Student: What are the two sequences?

Tutor: The target is a bacterial Activator of Hsp90 ATPase homologue 1/2-like C-terminal domain-containing protein: MTEATRAGMTITKTLFLKASPERVWRFLTKKDLLATWFMAGGVDVVEGGDWIAVTNSEGKEGEPVCTGTVKEFTPPADGKDGKLVHSFTHKWLEGVDTLCTWTLVRAEGGTILTLVHSGFERVAENPFAMAADHDKGWDEHFVRLRFVVG

The starting minibinder is: GSRKERAIARAKRLAEQAIERMERDIEESDEDLAPYYEDVAITDGVVVGKHLVEELDGDISDDALIQLAKDAGYTDRQAKIIVKNVKLPLQ

Structure prediction before any mutation:
Amino acid sequence: MTEATRAGMTITKTLFLKASPERVWRFLTKKDLLATWFMAGGVDVVEGGDWIAVTNSEGKEGEPVCTGTVKEFTPPADGKDGKLVHSFTHKWLEGVDTLCTWTLVRAEGGTILTLVHSGFERVAENPFAMAADHDKGWDEHFVRLRFVVG
Amino acid sequence: GSRKERAIARAKRLAEQAIERMERDIEESDEDLAPYYEDVAITDGVVVGKHLVEELDGDISDDALIQLAKDAGYTDRQAKIIVKNVKLPLQ
């Protein structure tokens, strides 16, 4: 099996959001705003920092559910697209580091937000099913994101 | 009922549905995924609560929101988390 065949294990999502890139950026990087659409943030997302989502489940409060590190951190600005790249793993990925690449492009009327979530081909068992589960999960989170950013 | 009463009843039904989805997903999956589905249900509750507050132009107290979430099936702790996030300034 070639690398080209496994490359199909990449999720790509594009959203047209009626909010400025600066506002969308805050919902990707501020732990309390992440909590309104994704999961509770453990820390604010900053250059060179950790990317952490934690649980509110009783008895496990504050335990990490999804973890990673920030690889690229470019806030959007006039004439400059926003970009956030962070690794992503959790228990049922068995510690396999996947990669989330977020791109924020300024448009008249809003932001074109793109997520590229790659690396599922490295999962030892059932990489397609793992990618499919995450594909569905992102759609569910993005329903909430569209509502909260406006 | 009044418009306020109808809005509250609708929000309660939506929150109850979020709890039902959580319970079904936990039952149908490996039990070690329960924290994930619980967190999803909390986030669903936040969206329902933000919509209700917007619909009522803020004419509902935090205590009433907490009680509504508890009546829908959230724990007291979950309800407080939901209302904190419903009231979070989005700036």

Student: Where do they meet?

Tutor: The binder's second and fourth helices cover a site that includes the target's Thr55–Glu61 stretch, Trp92, Arg144 and Phe147. All structures and binding outcomes here are computed, not measured. Mutations are always in the binder, and the partners they touch belong to the target.

Student: What does P35D+V48I+H51Q+Q91E do? Pro35 rests on Ser57, Val48 has no steady partner, His51 grazes Phe147, and Gln91 grazes Arg23 and Arg26.

Tutor: Predicted binding is improved, making this the baseline. Asp35 hydrogen-bonds to Ser57 and forms a salt bridge with Lys60, while Gln51 packs on Phe147. Either could help, but their effects aren't separated.

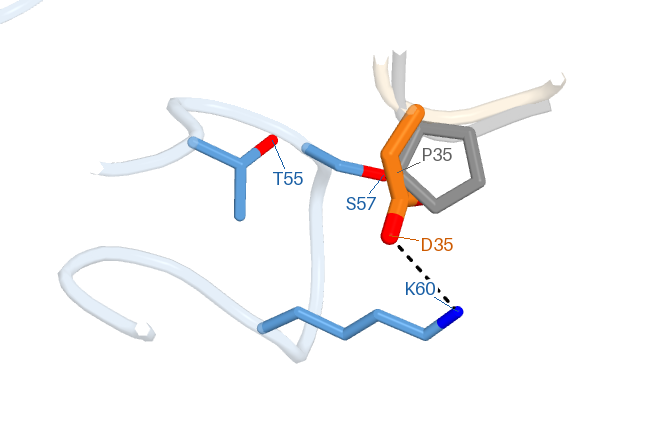
P35D near the target's Thr55, Ser57 and Lys60, with the old side chain gray, the new one orange and target residues blue. Each close-up shows one of several predicted models, with close polar atoms joined by dashes; the discussion ignores those that don't recur across predictions.

Student: And Y36R+V46I+R77E+L88F? Tyr36 brushes Gly137 and His141, Val46 contacts Thr36, Arg77 engages Asn56, Glu58 and Glu61, and Leu88 meets Asp32.

Tutor: Computed binding drops sharply, with no reliable pose to inspect. One suspect is Glu77, which would replace a salt bridge to Glu61 with repulsion.

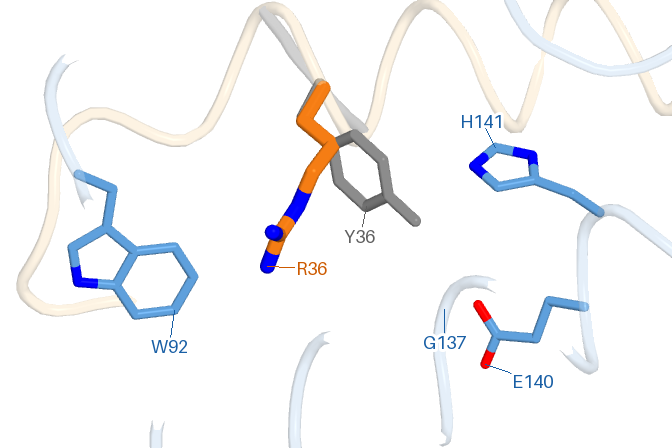
Y36R overlaid on the earlier pose, beside the target's Trp92, Glu140 and His141.

Student: What about E38D+L90F? Glu38 hydrogen-bonds to Ser57. Leu90 lies against Phe27 and Val148, its backbone bonding to Arg23.

Tutor: The modelled interface deteriorates badly, leaving the binder's placement uncertain. The shorter Asp38 may struggle to reach Ser57, though Phe90 could also contribute.

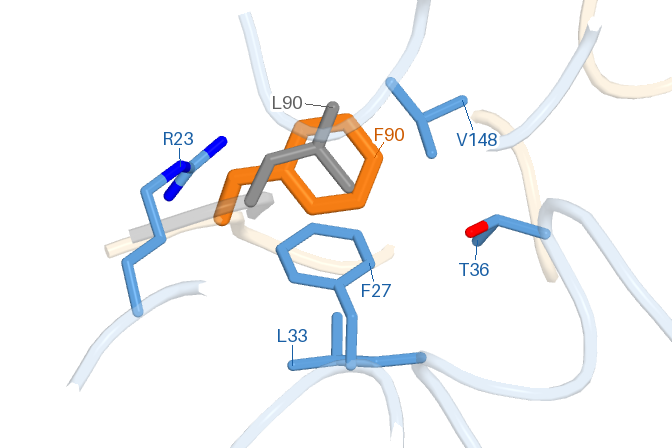
L90F among the target's Arg23, Phe27 and Val148.

Student: How does D44E+V46H+R77S+L90Y fare? Asp44 forms a salt bridge with Arg144, and the other three have the partners we just saw.

Tutor: Predicted binding is greatly reduced, and no dependable pose emerges. Ser77 would give up the charge pairing with Glu61, but any of the four could be involved.

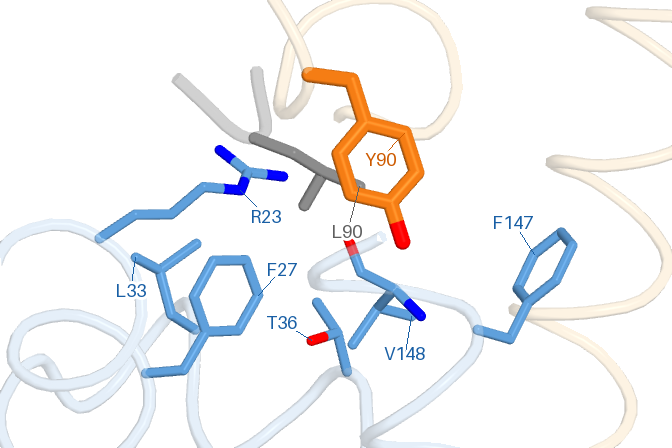
L90Y superimposed on the earlier pose, near the target's Arg23, Phe27 and Val148.

Student: And D39L+L90I? Asp39 hydrogen-bonds to Thr55 and the Asn56 backbone, and Leu90 is still against Phe27.

Tutor: Computed binding falls steeply, without a trustworthy structure. Leucine's side chain cannot make those hydrogen bonds, which is a plausible cause.

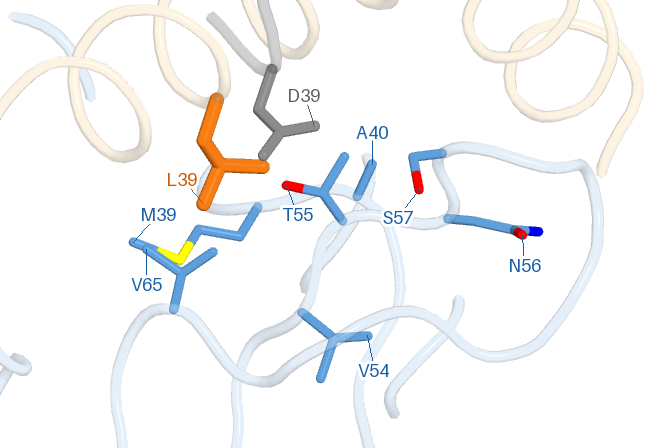
D39L beside the target's Met39, Thr55 and Asn56.

Student: What happens with I81P+L88V+L90Y? Ile81 leans on Asn56, Leu88 on Asp32, and Leu90 on Phe27 and Val148.

Tutor: The modelled interface deteriorates severely, and the pose is unresolved. Proline lacks the backbone NH a helix needs, so Pro81 may distort the binder's fourth helix.

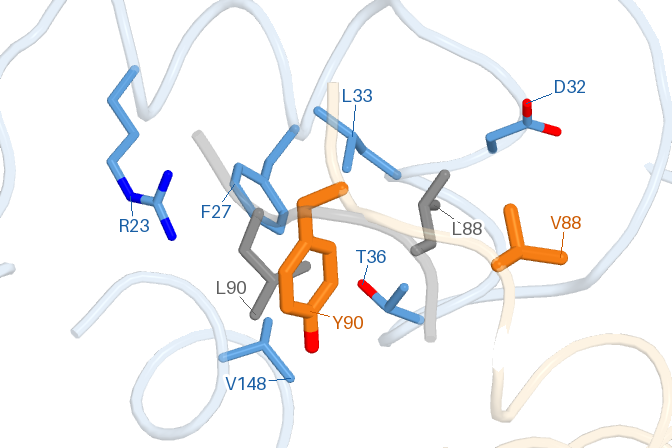
L90Y and L88V near the target's Arg23, Phe27 and Asp32.

Student: How about V40S+L90Y? Val40 only skims Arg144, and Leu90 has the same neighbors.

Tutor: Predicted binding is improved, so both are carried forward. Tyr90 packs against Arg23, Phe27 and Leu33, while Ser40 still only skims Arg144. The broad ring may cover that patch better. It also suggests that the earlier Tyr90 designs suffer from their other mutations.

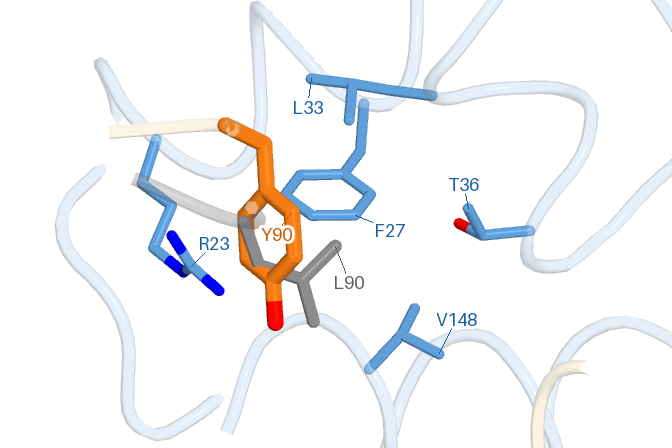
L90Y with the target's Arg23, Phe27 and Leu33.

Student: And P89A alone? Pro89 has no lasting contact.

Tutor: Computed binding goes up, and Ala89 joins the baseline. Its backbone hydrogen-bonds to Arg23. Elsewhere, the binder's Tyr36, Glu38 and Thr43 gain hydrogen bonds to Glu140, Glu58 and Arg144, respectively, though some packing is lost. Removing proline probably lets the helix end settle differently.

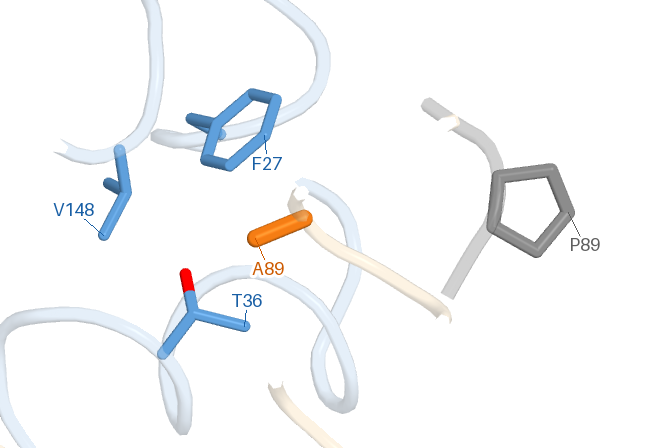
P89A near the target's Phe27, Thr36 and Val148, with the old binder overlaid on the new pose.

Student: What of I42M+D44P+K50A? Ile42 brushes Asn56, Asp44 pairs with Arg144, and Lys50 contacts Val148 and the Phe147 backbone.

Tutor: Predicted binding is strongly reduced, with no credible pose. Pro44 would remove a salt bridge and could kink the second helix, while Ala50 would lack lysine's reach.

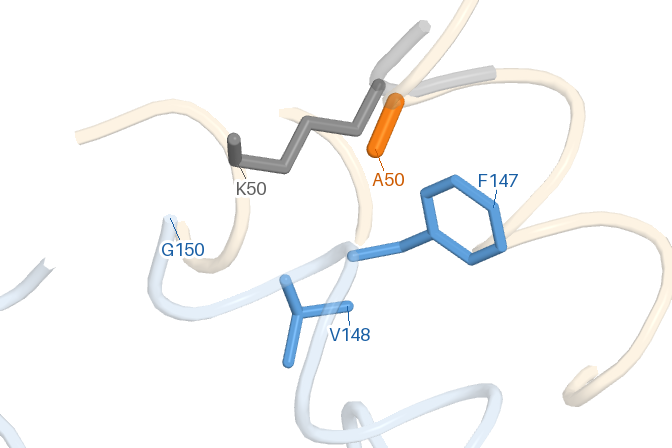
K50A placed on the earlier pose, by the target's Phe147, Val148 and Gly150.

Student: Then D44L+K50V+R77H+I81Y? Asp44 and Lys50 are as before, Arg77 pairs with Glu61, and Arg77 and Ile81 both touch Asn56.

Tutor: Computed binding goes down a long way. Leu44 hardly reaches Arg144, and Val50 has no steady partner. Tyr81 still meets Asn56, and His77 hydrogen-bonds to Glu61, but the salt bridges at 44 and 77 are gone, which likely matters.

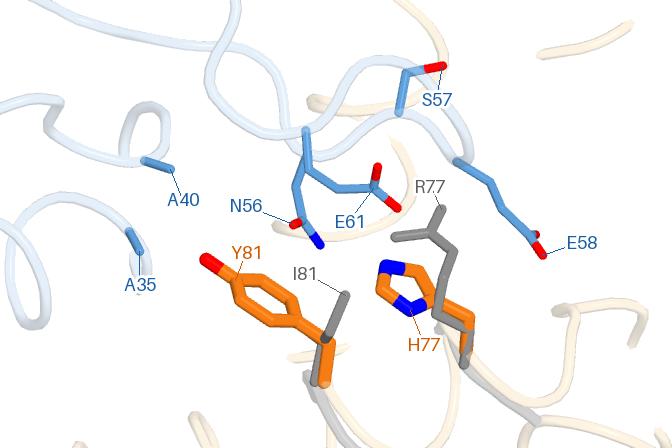
R77H and I81Y facing the target's Asn56, Glu58 and Glu61.

Student: And D39E+D44S? Asp39 holds Thr55 and Asn56, and Asp44 holds Arg144.

Tutor: The modelled interface deteriorates markedly. Glu39 bonds to Asn56 but loses the hydrogen bond to Thr55, and Ser44 keeps only a hydrogen bond to Arg144. Side-chain length may matter at 39, and charge at 44.

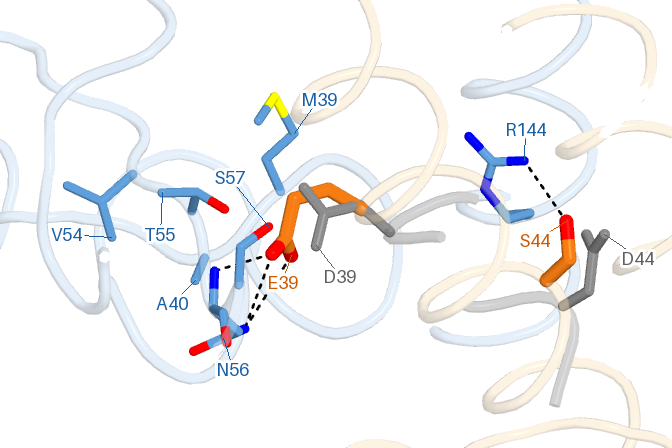
D39E and D44S with the target's Thr55, Asn56 and Arg144.

Student: What about E38D+D39N+T43Q+V47I? Glu38 bonds to Ser57 and Glu58, Asp39 to Thr55 and Asn56, and Thr43 to Arg144. Val47 packs on Arg144 and Phe147.

Tutor: Predicted binding is heavily reduced. Asp38 scarcely touches Ser57, Asn39 and Gln43 bond to the Phe38 backbone, and Ile47 keeps valine's partners. The new bonds apparently don't make up for a weaker hold on the Thr55–Glu58 loop.

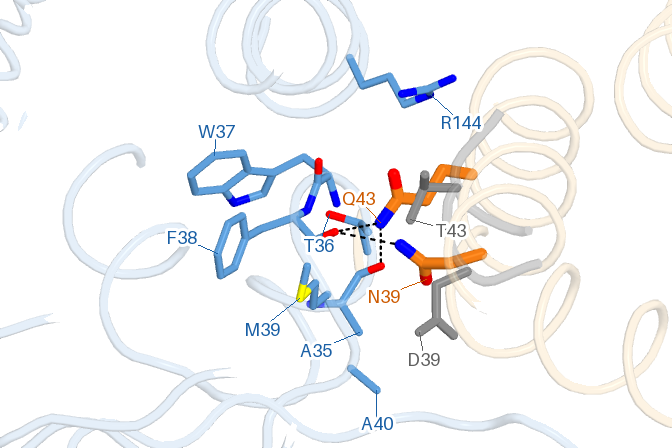
T43Q and D39N near the target's Ala35, Trp37, Phe38 and Arg144.

Student: And I8K+I19V+V46T? Ile8 and Ile19 have no regular partners, and Val46 rests on Thr36.

Tutor: Predicted binding is essentially unchanged, so the baseline stays. Lys8 and Val19 remain out of contact, and Thr46 still rests on Thr36, probably because threonine resembles valine in shape.

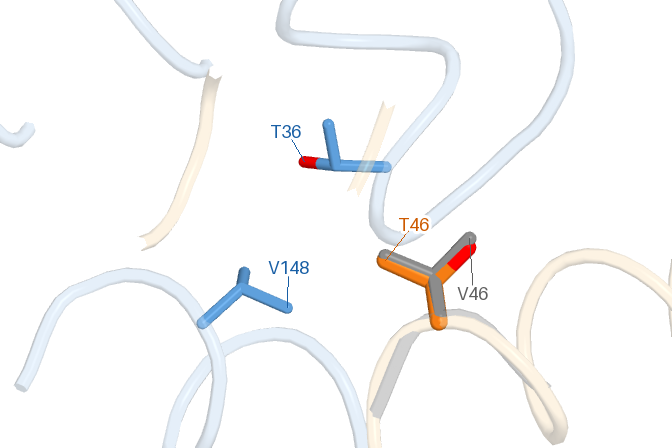
V46T beside the target's Thr36 and Val148.

Student: How does L33M+D35Y+I42L do? Leu33 grazes Trp92, Asp35 engages Ser57 and Lys60, and Ile42 grazes Asn56.

Tutor: The modelled interface improves, giving a new baseline. Met33 packs on Trp92, Tyr35 lies against Thr55, Val65 and Trp92, and Leu42 stays marginal. Covering this largely nonpolar patch may be worth more than the lost Lys60 salt bridge.

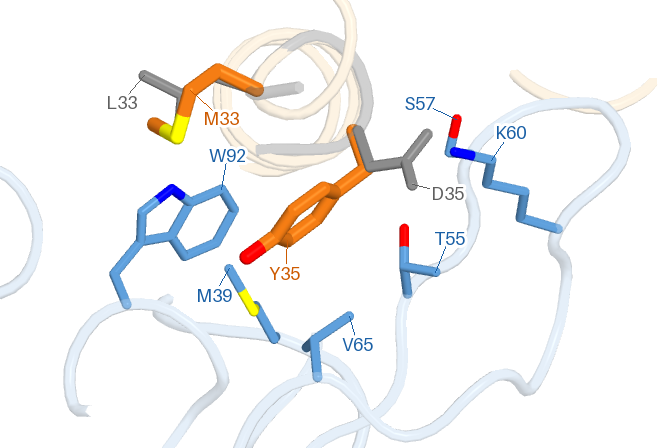
D35Y and L33M by the target's Thr55, Val65 and Trp92.

Student: And K50E? Lys50 now packs on Val148.

Tutor: Computed binding goes down. Glu50 loses Val148 and only brushes Phe147. Lysine's longer chain probably packs better, and a negative charge may be unwelcome near the target's C-terminus.

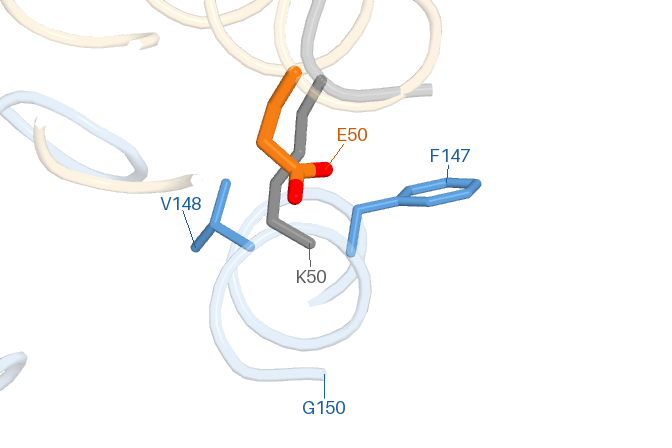
K50E near the target's Phe147, Val148 and Gly150.

Student: Which design is best overall?

Tutor: The one carrying L33M+P35Y+V40S+I42L+V48I+H51Q+P89A+L90Y+Q91E. Its predicted binding is far better than the start's, and its modelled interface is confident: GSRKERAIARAKRLAEQAIERMERDIEESDEDMAYYYEDSALTDGVVIGKQLVEELDGDISDDALIQLAKDAGYTDRQAKIIVKNVKLAYE

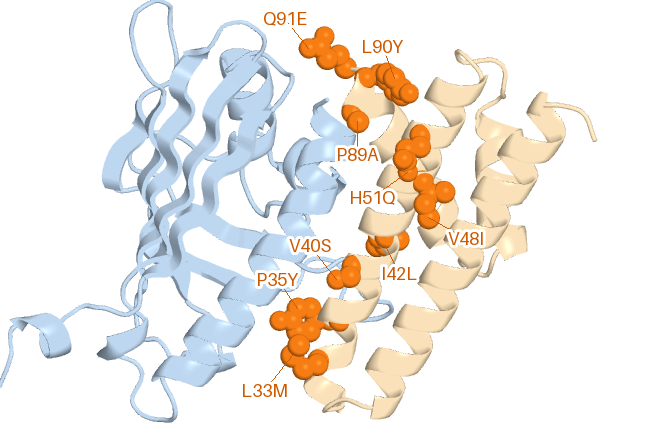
The final complex, with the target pale blue, the binder pale orange and side chains that differ from the start as orange spheres.

Student: So what does this target want?

Tutor: The predictions favor a polar core on the binder: Glu38 and Asp39 hydrogen-bonding to the target's Thr55–Glu58 loop, Thr43 and a negative Asp44 meeting Arg144, and a positive Arg77 facing Glu58 and Glu61. Around it, they favor the binder's Met33 and Tyr35 packing on Trp92, and Val47, Lys50 and Gln51 against Phe147 and Val148. Alanine is preferred to proline at 89. Tyrosine at 90 belongs to a favored pair, though it has no steady contact in the final model.

They disfavor glutamate at 50, and designs that resize the acids at 38 or 39, remove the charges at 39, 44 or 77, or put proline inside the contacting helices. Only the mutations at 50 and 89 are isolated, so the rest is inferred from combinations.